# Nanobody mutations against the sulfurtransferase complex subunit TusB from Simiduia

Target, TusB from Simiduia: MTTLHIVSKSLANADVQIALVTAQKKDAIVLIGDAVYALFDKSTIETKAKIFALSPDLNARGLDISTDTIQTIVELVDYAGFVKLTESHHPIVSWY

Starting binder, a nanobody numbered straight along its chain: EVQLVESGGGLVQPGGSLRLSCAASGRIDSNAMMGWFRQAPGQEREFVALIEWGDGFTDYSDSAKGRFTISRDNAKNTVYLQMNSLKPEDTGVYFCAAFDFEPEFSVYWGQGTQVTVSS

Modelled complex:
Amino acid sequence: MTTLHIVSKSLANADVQIALVTAQKKDAIVLIGDAVYALFDKSTIETKAKIFALSPDLNARGLDISTDTIQTIVELVDYAGFVKLTESHHPIVSWY
Amino acid sequence: EVQLVESGGGLVQPGGSLRLSCAASGRIDSNAMMGWFRQAPGQEREFVALIEWGDGFTDYSDSAKGRFTISRDNAKNTVYLQMNSLKPEDTGVYFCAAFDFEPEFSVYWGQGTQVTVSS
Repeated sequence: MTTLHIVSKSLANADVQIALVTAQKKDAIVLIGDAVYALFDKSTIETKAKIFALSPDLNARGLDISTDTIQTIVELVDYAGFVKLTESHHPIVSWY
Repeated sequence: EVQLVESGGGLVQPGGSLRLSCAASGRIDSNAMMGWFRQAPGQEREFVALIEWGDGFTDYSDSAKGRFTISRDNAKNTVYLQMNSLKPEDTGVYFCAAFDFEPEFSVYWGQGTQVTVSS
């Protein structure tokens, strides 16, 4: 099965970094809450896993990545997409 | 463990209104999110509206904006969806959902309440 990591902590957090570097290609990472700020510090994002970010949380913080190269490695999801991720991955691990 | 019970669905004419309720039993963390999703026959479940339990921040799908209002009553552990200007396209089963992030991620779904908008 493929793991979904739901990350709301800073990606600089040591436990989160361990999760990123040990994640496999089939795993997914979804950034929510304040973790979406990591999209503006690419040095904290090194992983084999597919990266998603919750667009409502970007919008709530006034953040826009439409002109940033980070969008080539991250996929934005709305709440419906977030639910689909939680339904298509197991286990689910939350970094809160 | 949280149980969600929806109510307020029914048959209504186009342009009419309904108010859905979702009562949660059990503990709701201040970091939780609660909301409404709907599913028409043969369609994927789609997002309608969501409210953050702690600070009351709300978000809506494009189809709900301007017509639907989500609100909460913390004392009753209840979330409401006021649906105005209903259209036949709003027909479906409306599910309440709760997303709790501590200590581990959990998703809770209600059994759903039918909303039918028909002349």

Nothing here was tested in the lab: the structures and the effects on binding are all model predictions.

## L50Y/F101M/E102L

This trial changed one residue in CDR2 and two in CDR3, the binder's second and third variable loops. In the starting design, binder Leu50 lay against target Tyr79. Binder Phe101 sat among target Ile6, Ile32 and Tyr96, and its neighbor Glu102 also rested on Tyr96.

Computed binding went down, so the starting design remained the running best. The model did not settle on a trustworthy placement for the variant, so its new contacts can't be read. One plausible factor is that methionine, unlike phenylalanine, has no aromatic ring to offer target Tyr96, but the three mutations were not separated.

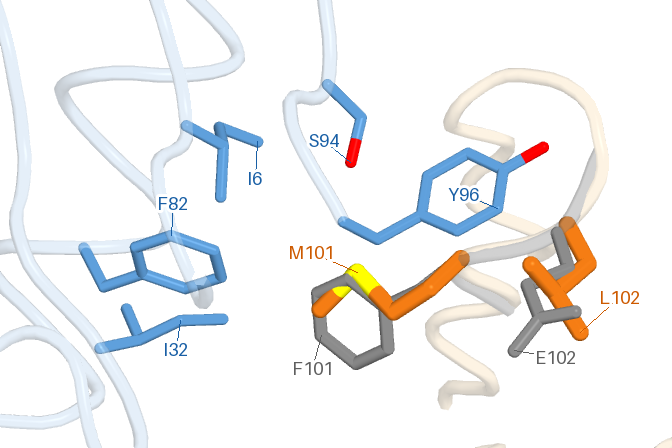
F101M/E102L, with the old side chains in gray, the new ones in orange and the target's Ile6, Ile32, Phe82, Ser94 and Tyr96 in blue. Each close-up shows one of several predicted models, with close polar atoms joined by dashes; the discussion ignores those that don't recur across predictions.

## N31L/M33V

Both mutations were in CDR1, the first variable loop. Binder Asn31 touched target Tyr96, and binder Met33 lay against target Tyr79. Each was swapped for an aliphatic residue: leucine at 31, and the shorter valine at 33.

The result was a drop in computed binding, and the running best stayed unchanged. Again the predicted placement was too uncertain to interpret contact by contact. Valine is smaller than methionine, so it may have covered less of Tyr79, though the change at 31 could equally have mattered.

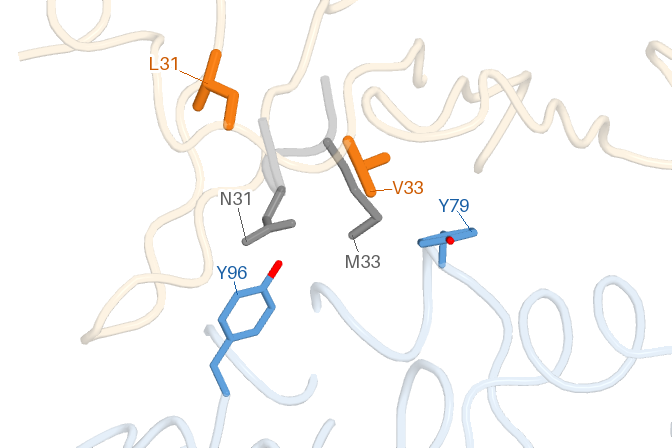
M33V/N31L, shown with target residues Tyr79 and Tyr96.

## F57R/D59V

These two mutations were in CDR2. Binder Phe57 packed on target Ala60, while binder Asp59 lay against target Tyr79. The pair replaced an aromatic residue with a positively charged one, and a negatively charged residue with a small greasy one.

Computed binding went up, and this double mutant became the running best. Val59 kept the contact with Tyr79, and Arg57 came just within reach of target Asp57. The strained proximity between binder Glu52 and that same Asp57, both negative, was no longer seen. A likely reason is charge: arginine suits the neighborhood of an aspartate better than phenylalanine does. How much each mutation contributed is unknown.

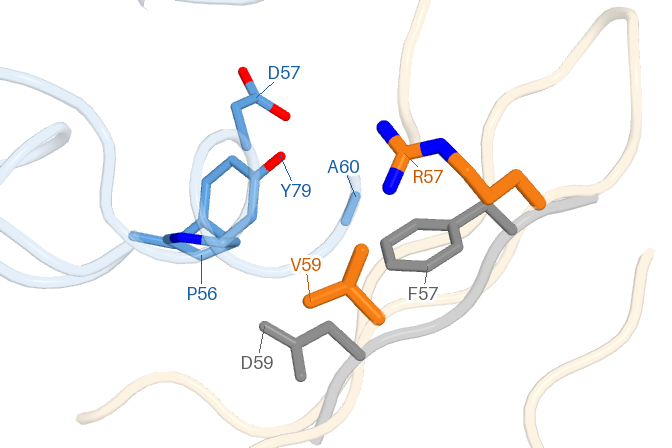
D59V/F57R, shown with target residues Pro56, Asp57, Ala60 and Tyr79.

## M33Y/E102S

Built on the new running best, this trial returned to Met33 in CDR1, which still packed on target Tyr79, and to Glu102 in CDR3, which still rested on target Tyr96. Tyrosine brought a bulky ring to the first position; serine brought a short, uncharged side chain to the second.

Computed binding went down sharply, and the running best was kept. No reliable placement emerged, so the contacts don't explain the loss. Tyrosine's bulk may have been hard to fit at 33, but the serine change came with it.

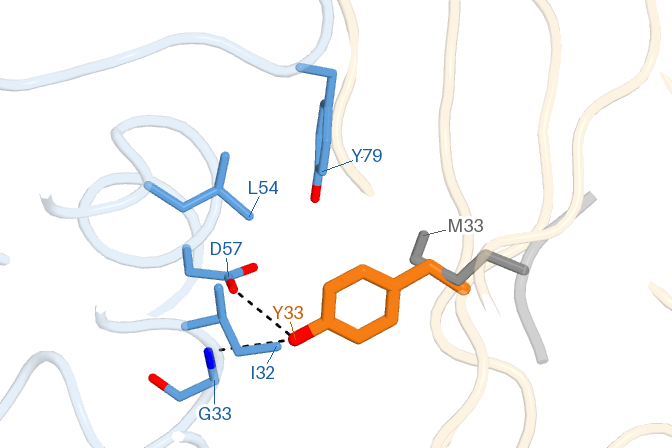
M33Y, shown with target residues Ile32, Gly33, Leu54, Asp57 and Tyr79.

## N31D/M33Y/V59D

Here tyrosine was tried at 33 again, alongside aspartate at 31 and a return to the original aspartate at 59. In the running best, binder Asn31 had no lasting contact with the target, whereas Met33 and Val59 both packed on target Tyr79.

This combination also lowered computed binding, by less than a sharp drop, and was not carried forward. Its placement was uncertain too. Two added negative charges may have been unwelcome on a binder that faces target Asp57, but Tyr33 was present as well, so the blame can't be divided.

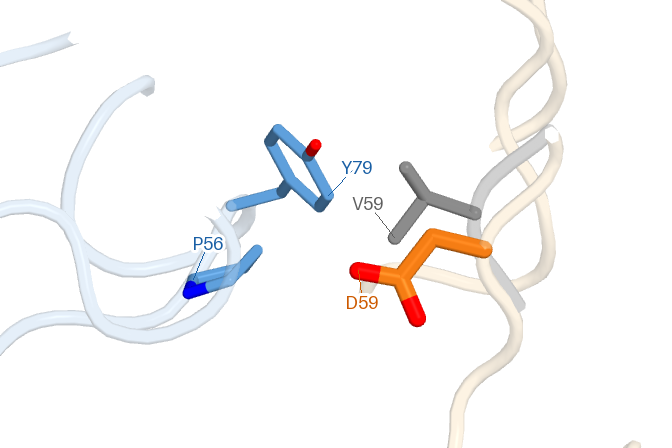
V59D, shown with target residues Pro56 and Tyr79.

## L50K/F99L

Binder Leu50, in CDR2, packed on target Tyr79. Binder Phe99, in CDR3, did more: it touched target Tyr79, Phe82 and Val83, all on helical parts of the target. The mutations put a charged lysine at 50 and a smaller, non-aromatic leucine at 99.

Computed binding fell a long way, leaving the running best in place. The model offered no dependable arrangement for either new side chain. Lysine's charge is a poor match for a spot where leucine had been covering a ring, and that may be part of the loss.

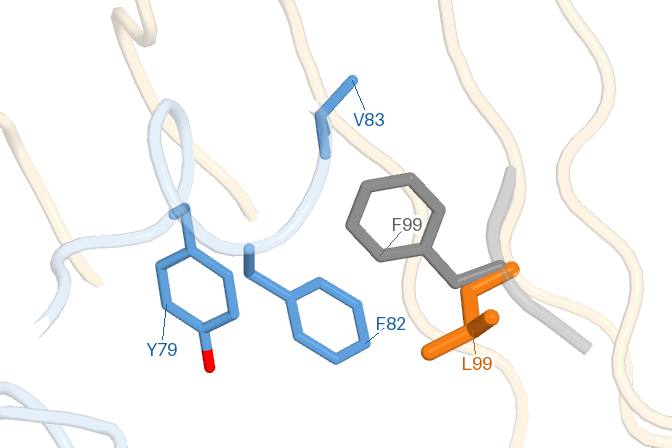
F99L, with the variant laid onto the earlier design's pose, near target residues Tyr79, Phe82 and Val83.

## E102S/E104G/V107L

All three mutations were in CDR3. Binder Glu102 rested on target Tyr96, Glu104 had no lasting contact, and Val107 only grazed target Thr86. The trial removed two negative charges and made the side chain at 107 slightly larger.

This time computed binding rose by a large margin, and the triple mutant became the running best. Leu107 now packed on target Val83, and Gly104 lightly met target Ile92 and Ser94. Ser102 lost its steady contact, while the unchanged Phe101 gained target Ile6 and Phe82. The larger greasy side chain at 107 probably helped cover Val83, but the gain belongs to the set. Serine at 102 had also appeared in the losing M33Y/E102S pair, so its effect depends on its company or is outweighed by it.

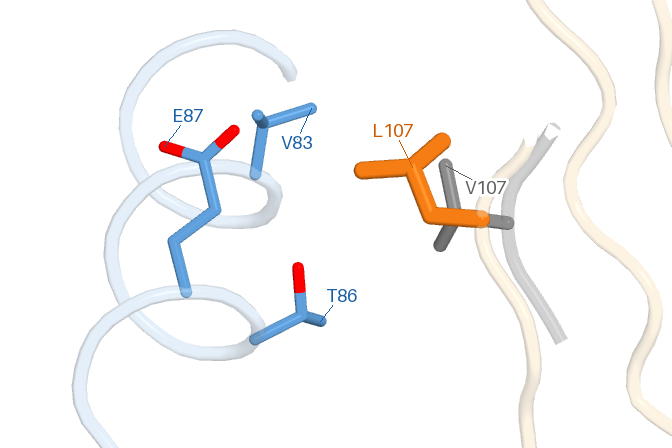
V107L, shown with target residues Val83, Thr86 and Glu87.

## F101Q/L107T

Binder Phe101 now packed on target Ile6, Ile32 and Phe82, and binder Leu107 on target Val83. Both are in CDR3, and both were exchanged for polar residues: glutamine at 101 and threonine at 107.

Computed binding dropped steeply, so the running best held. The variant's placement was not reliable. Polar side chains are generally a weak replacement for greasy ones against isoleucine, phenylalanine and valine, which is a reasonable explanation for the pair as a whole.

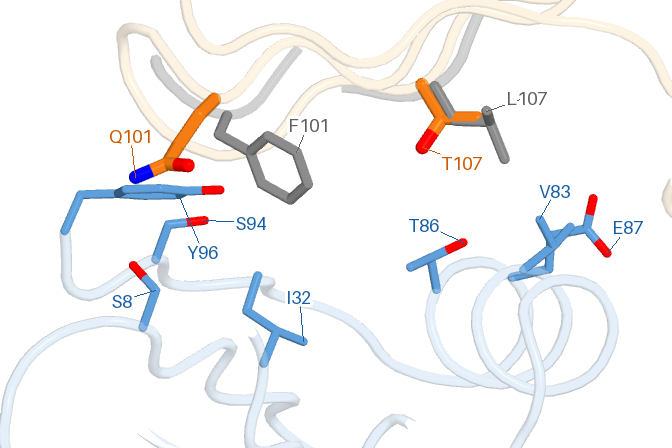
F101Q/L107T, with the variant laid onto the earlier design's pose, near target residues Ser8, Ile32, Val83, Thr86, Glu87, Ser94 and Tyr96.

## F99G/F101Y

This trial altered two CDR3 aromatics. Binder Phe99 covered target Tyr79, Phe82 and Val83; binder Phe101 covered target Ile6, Ile32 and Phe82. Glycine removed the first side chain entirely, while tyrosine kept a ring at the second and added a hydroxyl.

The outcome was a large fall in computed binding, with no change to the running best. Tyr101 kept all of Phe101's contacts and added target Tyr96, and binder Phe37 picked up target Ala80. Gly99, however, held nothing steadily. The empty space left by the missing ring is the likelier cause, although Tyr101 was never tried alone.

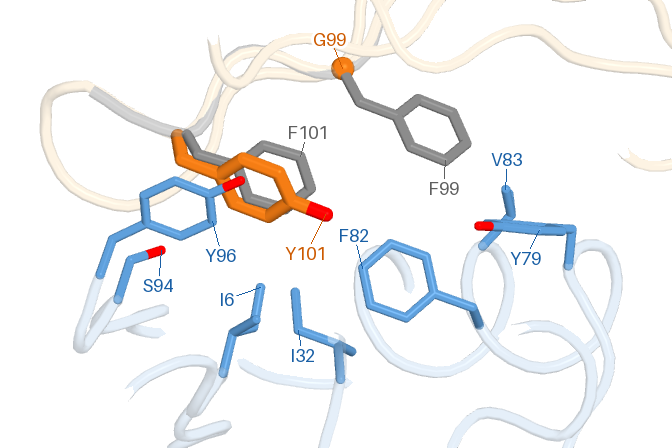
F101Y/F99G, shown with target residues Ile6, Ile32, Tyr79, Phe82, Val83, Ser94 and Tyr96.

## F101L/L107R

Binder Phe101 was again in contact with target Ile6, Ile32 and Phe82, and Leu107 with target Val83. Leucine kept position 101 greasy but removed its ring. Arginine made position 107 long and positively charged.

Computed binding went down by a wide margin, and the running best survived. Arg107 actually looked busy: its side chain hydrogen-bonded to Thr86, including that residue's backbone, and packed on target Thr86 and Glu87. Leu101 kept only Ile32 among its former partners, though its backbone bonded to target Ser94. Binder Phe99 also lost Tyr79. The new polar contacts apparently did not make up for the greasy ones lost.

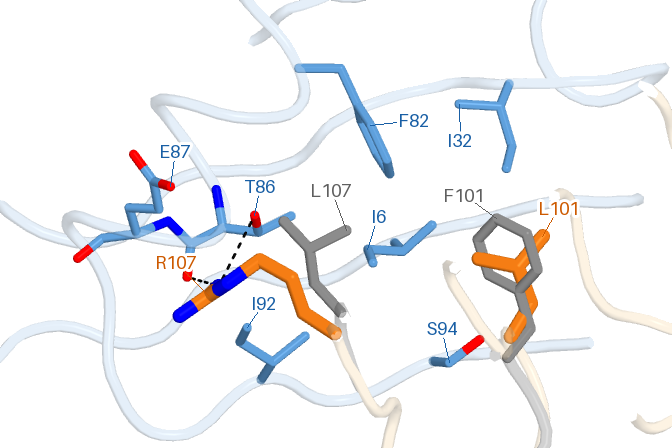
F101L/L107R, shown with target residues Ile6, Ile32, Phe82, Thr86, Glu87, Ile92 and Ser94.

## V59M/F101A

Binder Val59, in CDR2, packed on target Tyr79, and binder Phe101, in CDR3, on target Ile6, Ile32 and Phe82. The mutations gave 59 a longer side chain and cut 101 back to a single methyl group.

Together they cost the design much of its computed binding, so neither was kept. The model gave no placement worth reading in detail. Alanine is far too small to fill phenylalanine's space, which may account for much of the loss, but Met59 was not tested separately.

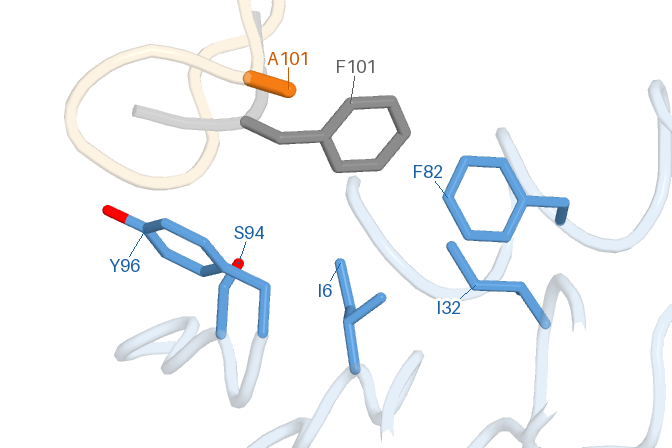
F101A, shown with target residues Ile6, Ile32, Phe82, Ser94 and Tyr96.

## N31F/L50F/F99L

One residue from each variable loop changed here. Binder Asn31 made slight contact with target Tyr96, Leu50 packed on target Tyr79, and Phe99 covered target Tyr79, Phe82 and Val83. Rings were added at 31 and 50, and one was removed at 99.

Computed binding was much lower, and the running best stood. Phe50 still packed on Tyr79, but Phe31 found no steady partner. Leu99 held on to Phe82 alone, losing Tyr79 and Val83. Leucine's smaller size fits that loss of coverage, though the other two mutations may have contributed.

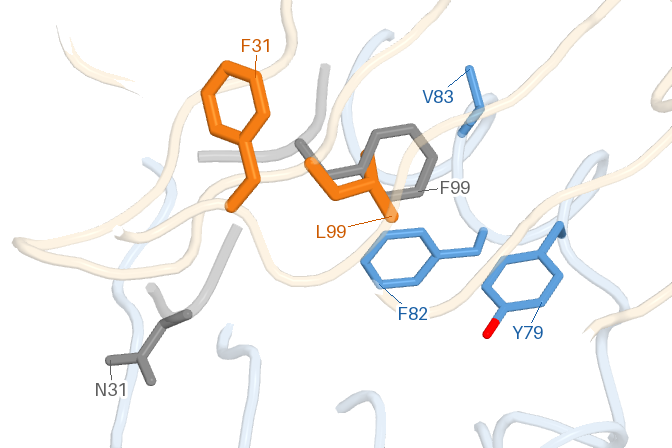
F99L/N31F, shown with target residues Tyr79, Phe82 and Val83.

## F99V/L107I

Both mutations stayed within greasy chemistry. Binder Phe99 touched target Tyr79, Phe82 and Val83, and binder Leu107 packed on target Val83. Valine is smaller than phenylalanine, while isoleucine is the same size as leucine but differently branched.

Even so, computed binding declined strongly, and the running best did not change. The predicted placement was too unsure to show what either residue did. The lost ring at 99 is a reasonable suspect, since being greasy was evidently not enough for this pair.

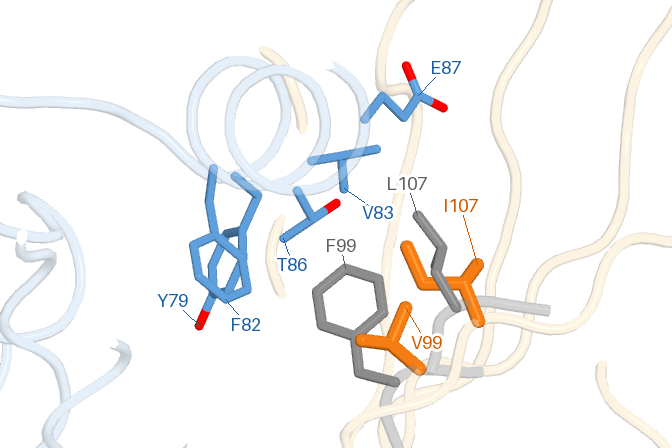
F99V/L107I, shown with target residues Tyr79, Phe82, Val83, Thr86 and Glu87.

## L50M/G104T/L107Y

Binder Leu50 packed on target Tyr79, Gly104 brushed target Ile92 and Ser94, and Leu107 packed on target Val83. The replacements were methionine, threonine and tyrosine.

Computed binding went down, though not drastically, and the running best remained. Met50 kept Tyr79, but Thr104 had no steady contact and Tyr107 gave up Val83 for a faint touch on Thr86. Binder Phe99 lost Tyr79. There were gains as well: Asn31 packed on Tyr96, and Phe101's backbone bonded to Ser94. Losing greasy cover over Val83 may have outweighed them.

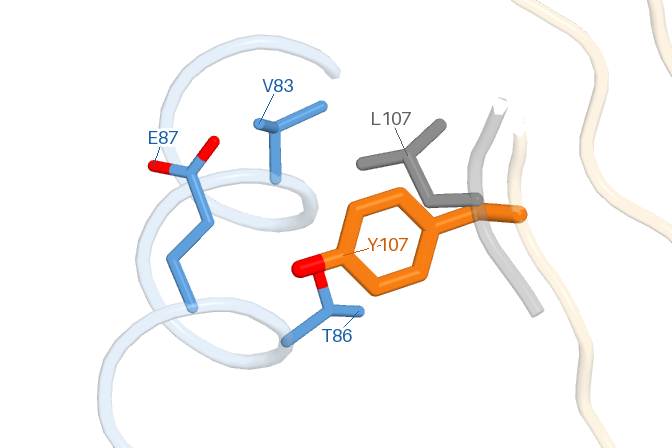
L107Y, shown with target residues Val83, Thr86 and Glu87.

## M33R/S106A

Binder Met33, in CDR1, packed on target Tyr79, while binder Ser106, in CDR3, had no steady contact. Arginine introduced a positive charge at 33, and alanine removed a hydroxyl at 106.

Computed binding climbed by a large margin, making this the running best. Arg33 formed a salt bridge with target Asp57, hydrogen-bonded to Tyr79 and still packed on that ring. Ala106 remained without a partner. Elsewhere, Asn31 gained Tyr96, Arg57 gained Ala60, and Phe101's backbone bonded to Ser94, while Phe99 lost Tyr79. The charge match with Asp57 is the likeliest reason, though Ala106 was never separated from it.

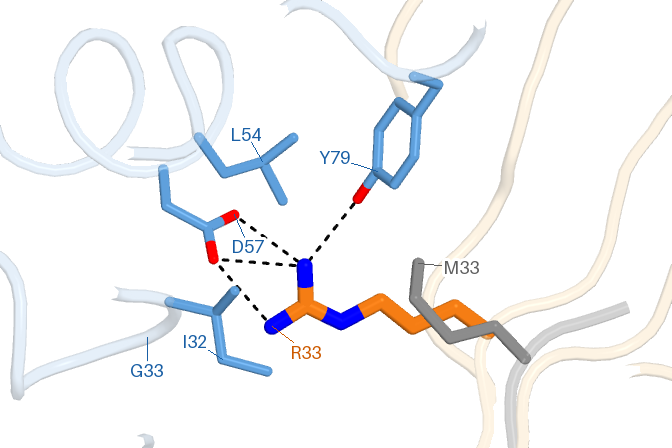
M33R, shown with target residues Ile32, Gly33, Leu54, Asp57 and Tyr79.

## V59A/L107F

Binder Val59 now packed on target Pro56 and Tyr79, and binder Leu107 on target Val83. Alanine shortened the first; phenylalanine enlarged the second and gave it a ring.

Computed binding fell heavily, and the M33R/S106A design stayed the running best. Phe107 still packed on Val83, but Ala59 only skimmed Pro56 and Tyr79. Arg57 lost its salt bridge with Asp57, and Ser102 lost Tyr96. Alanine's smaller size probably explains the thinner contact at 59; the share due to Phe107 is unclear.

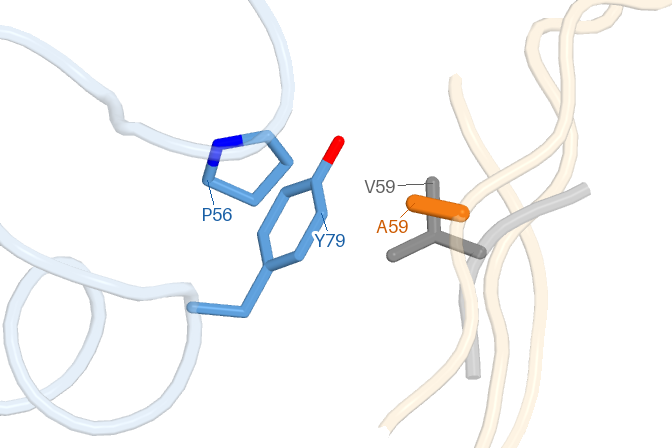
V59A, shown with target residues Pro56 and Tyr79.

## The best design and what this target wants

The best design overall carries F57R/D59V, E102S/E104G/V107L and M33R/S106A, and its computed binding is far above the start: EVQLVESGGGLVQPGGSLRLSCAASGRIDSNARMGWFRQAPGQEREFVALIEWGDGRTVYSDSAKGRFTISRDNAKNTVYLQMNSLKPEDTGVYFCAAFDFSPGFALYWGQGTQVTVSS

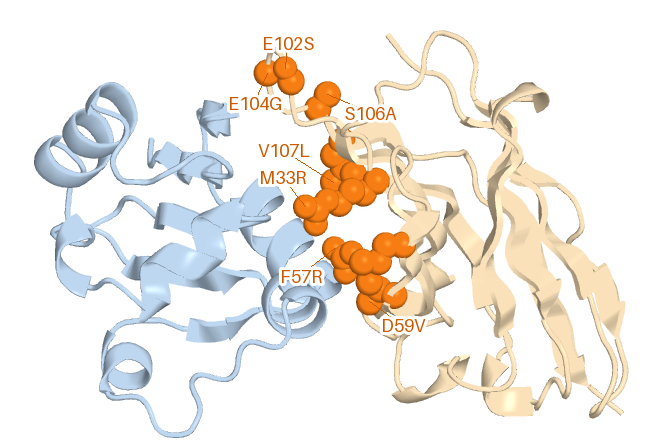
The whole final complex, with the target in pale blue, the binder in pale orange and the side chains that differ from the start as orange spheres.

The predictions favor a greasy CDR3 with aromatic rings at 99 and 101. Phe99 covers target Phe82 and Val83, and Phe101 reaches Ile6, Ile32, Phe82 and Tyr96. Every trial that replaced either one lost, including those with leucine, but always alongside other mutations. Tyrosine at 101 kept the contacts, so it is less clearly ruled out. Phe105, which packs on Ile6, Phe82, Thr86 and Ile92, was never changed and is best left alone.

At 107, leucine is favored for covering Val83. Threonine, arginine, isoleucine, tyrosine and phenylalanine all appeared in losing combinations.

Around target Asp57 and Tyr79, the predictions favor arginine at 33 and 57, with a modest greasy residue, valine, at 59. Avoid adding negative charge here; Glu52 already sits close to Asp57 and was never tested. Leucine at 50 is the safe choice over Tyr79, since no replacement came out ahead, even where the contact survived.

Serine at 102 and glycine at 104 belong to a winning set, but their separate value is unknown. Because every trial combined mutations, single changes at 33, 59, 101 and 107 would teach the most next.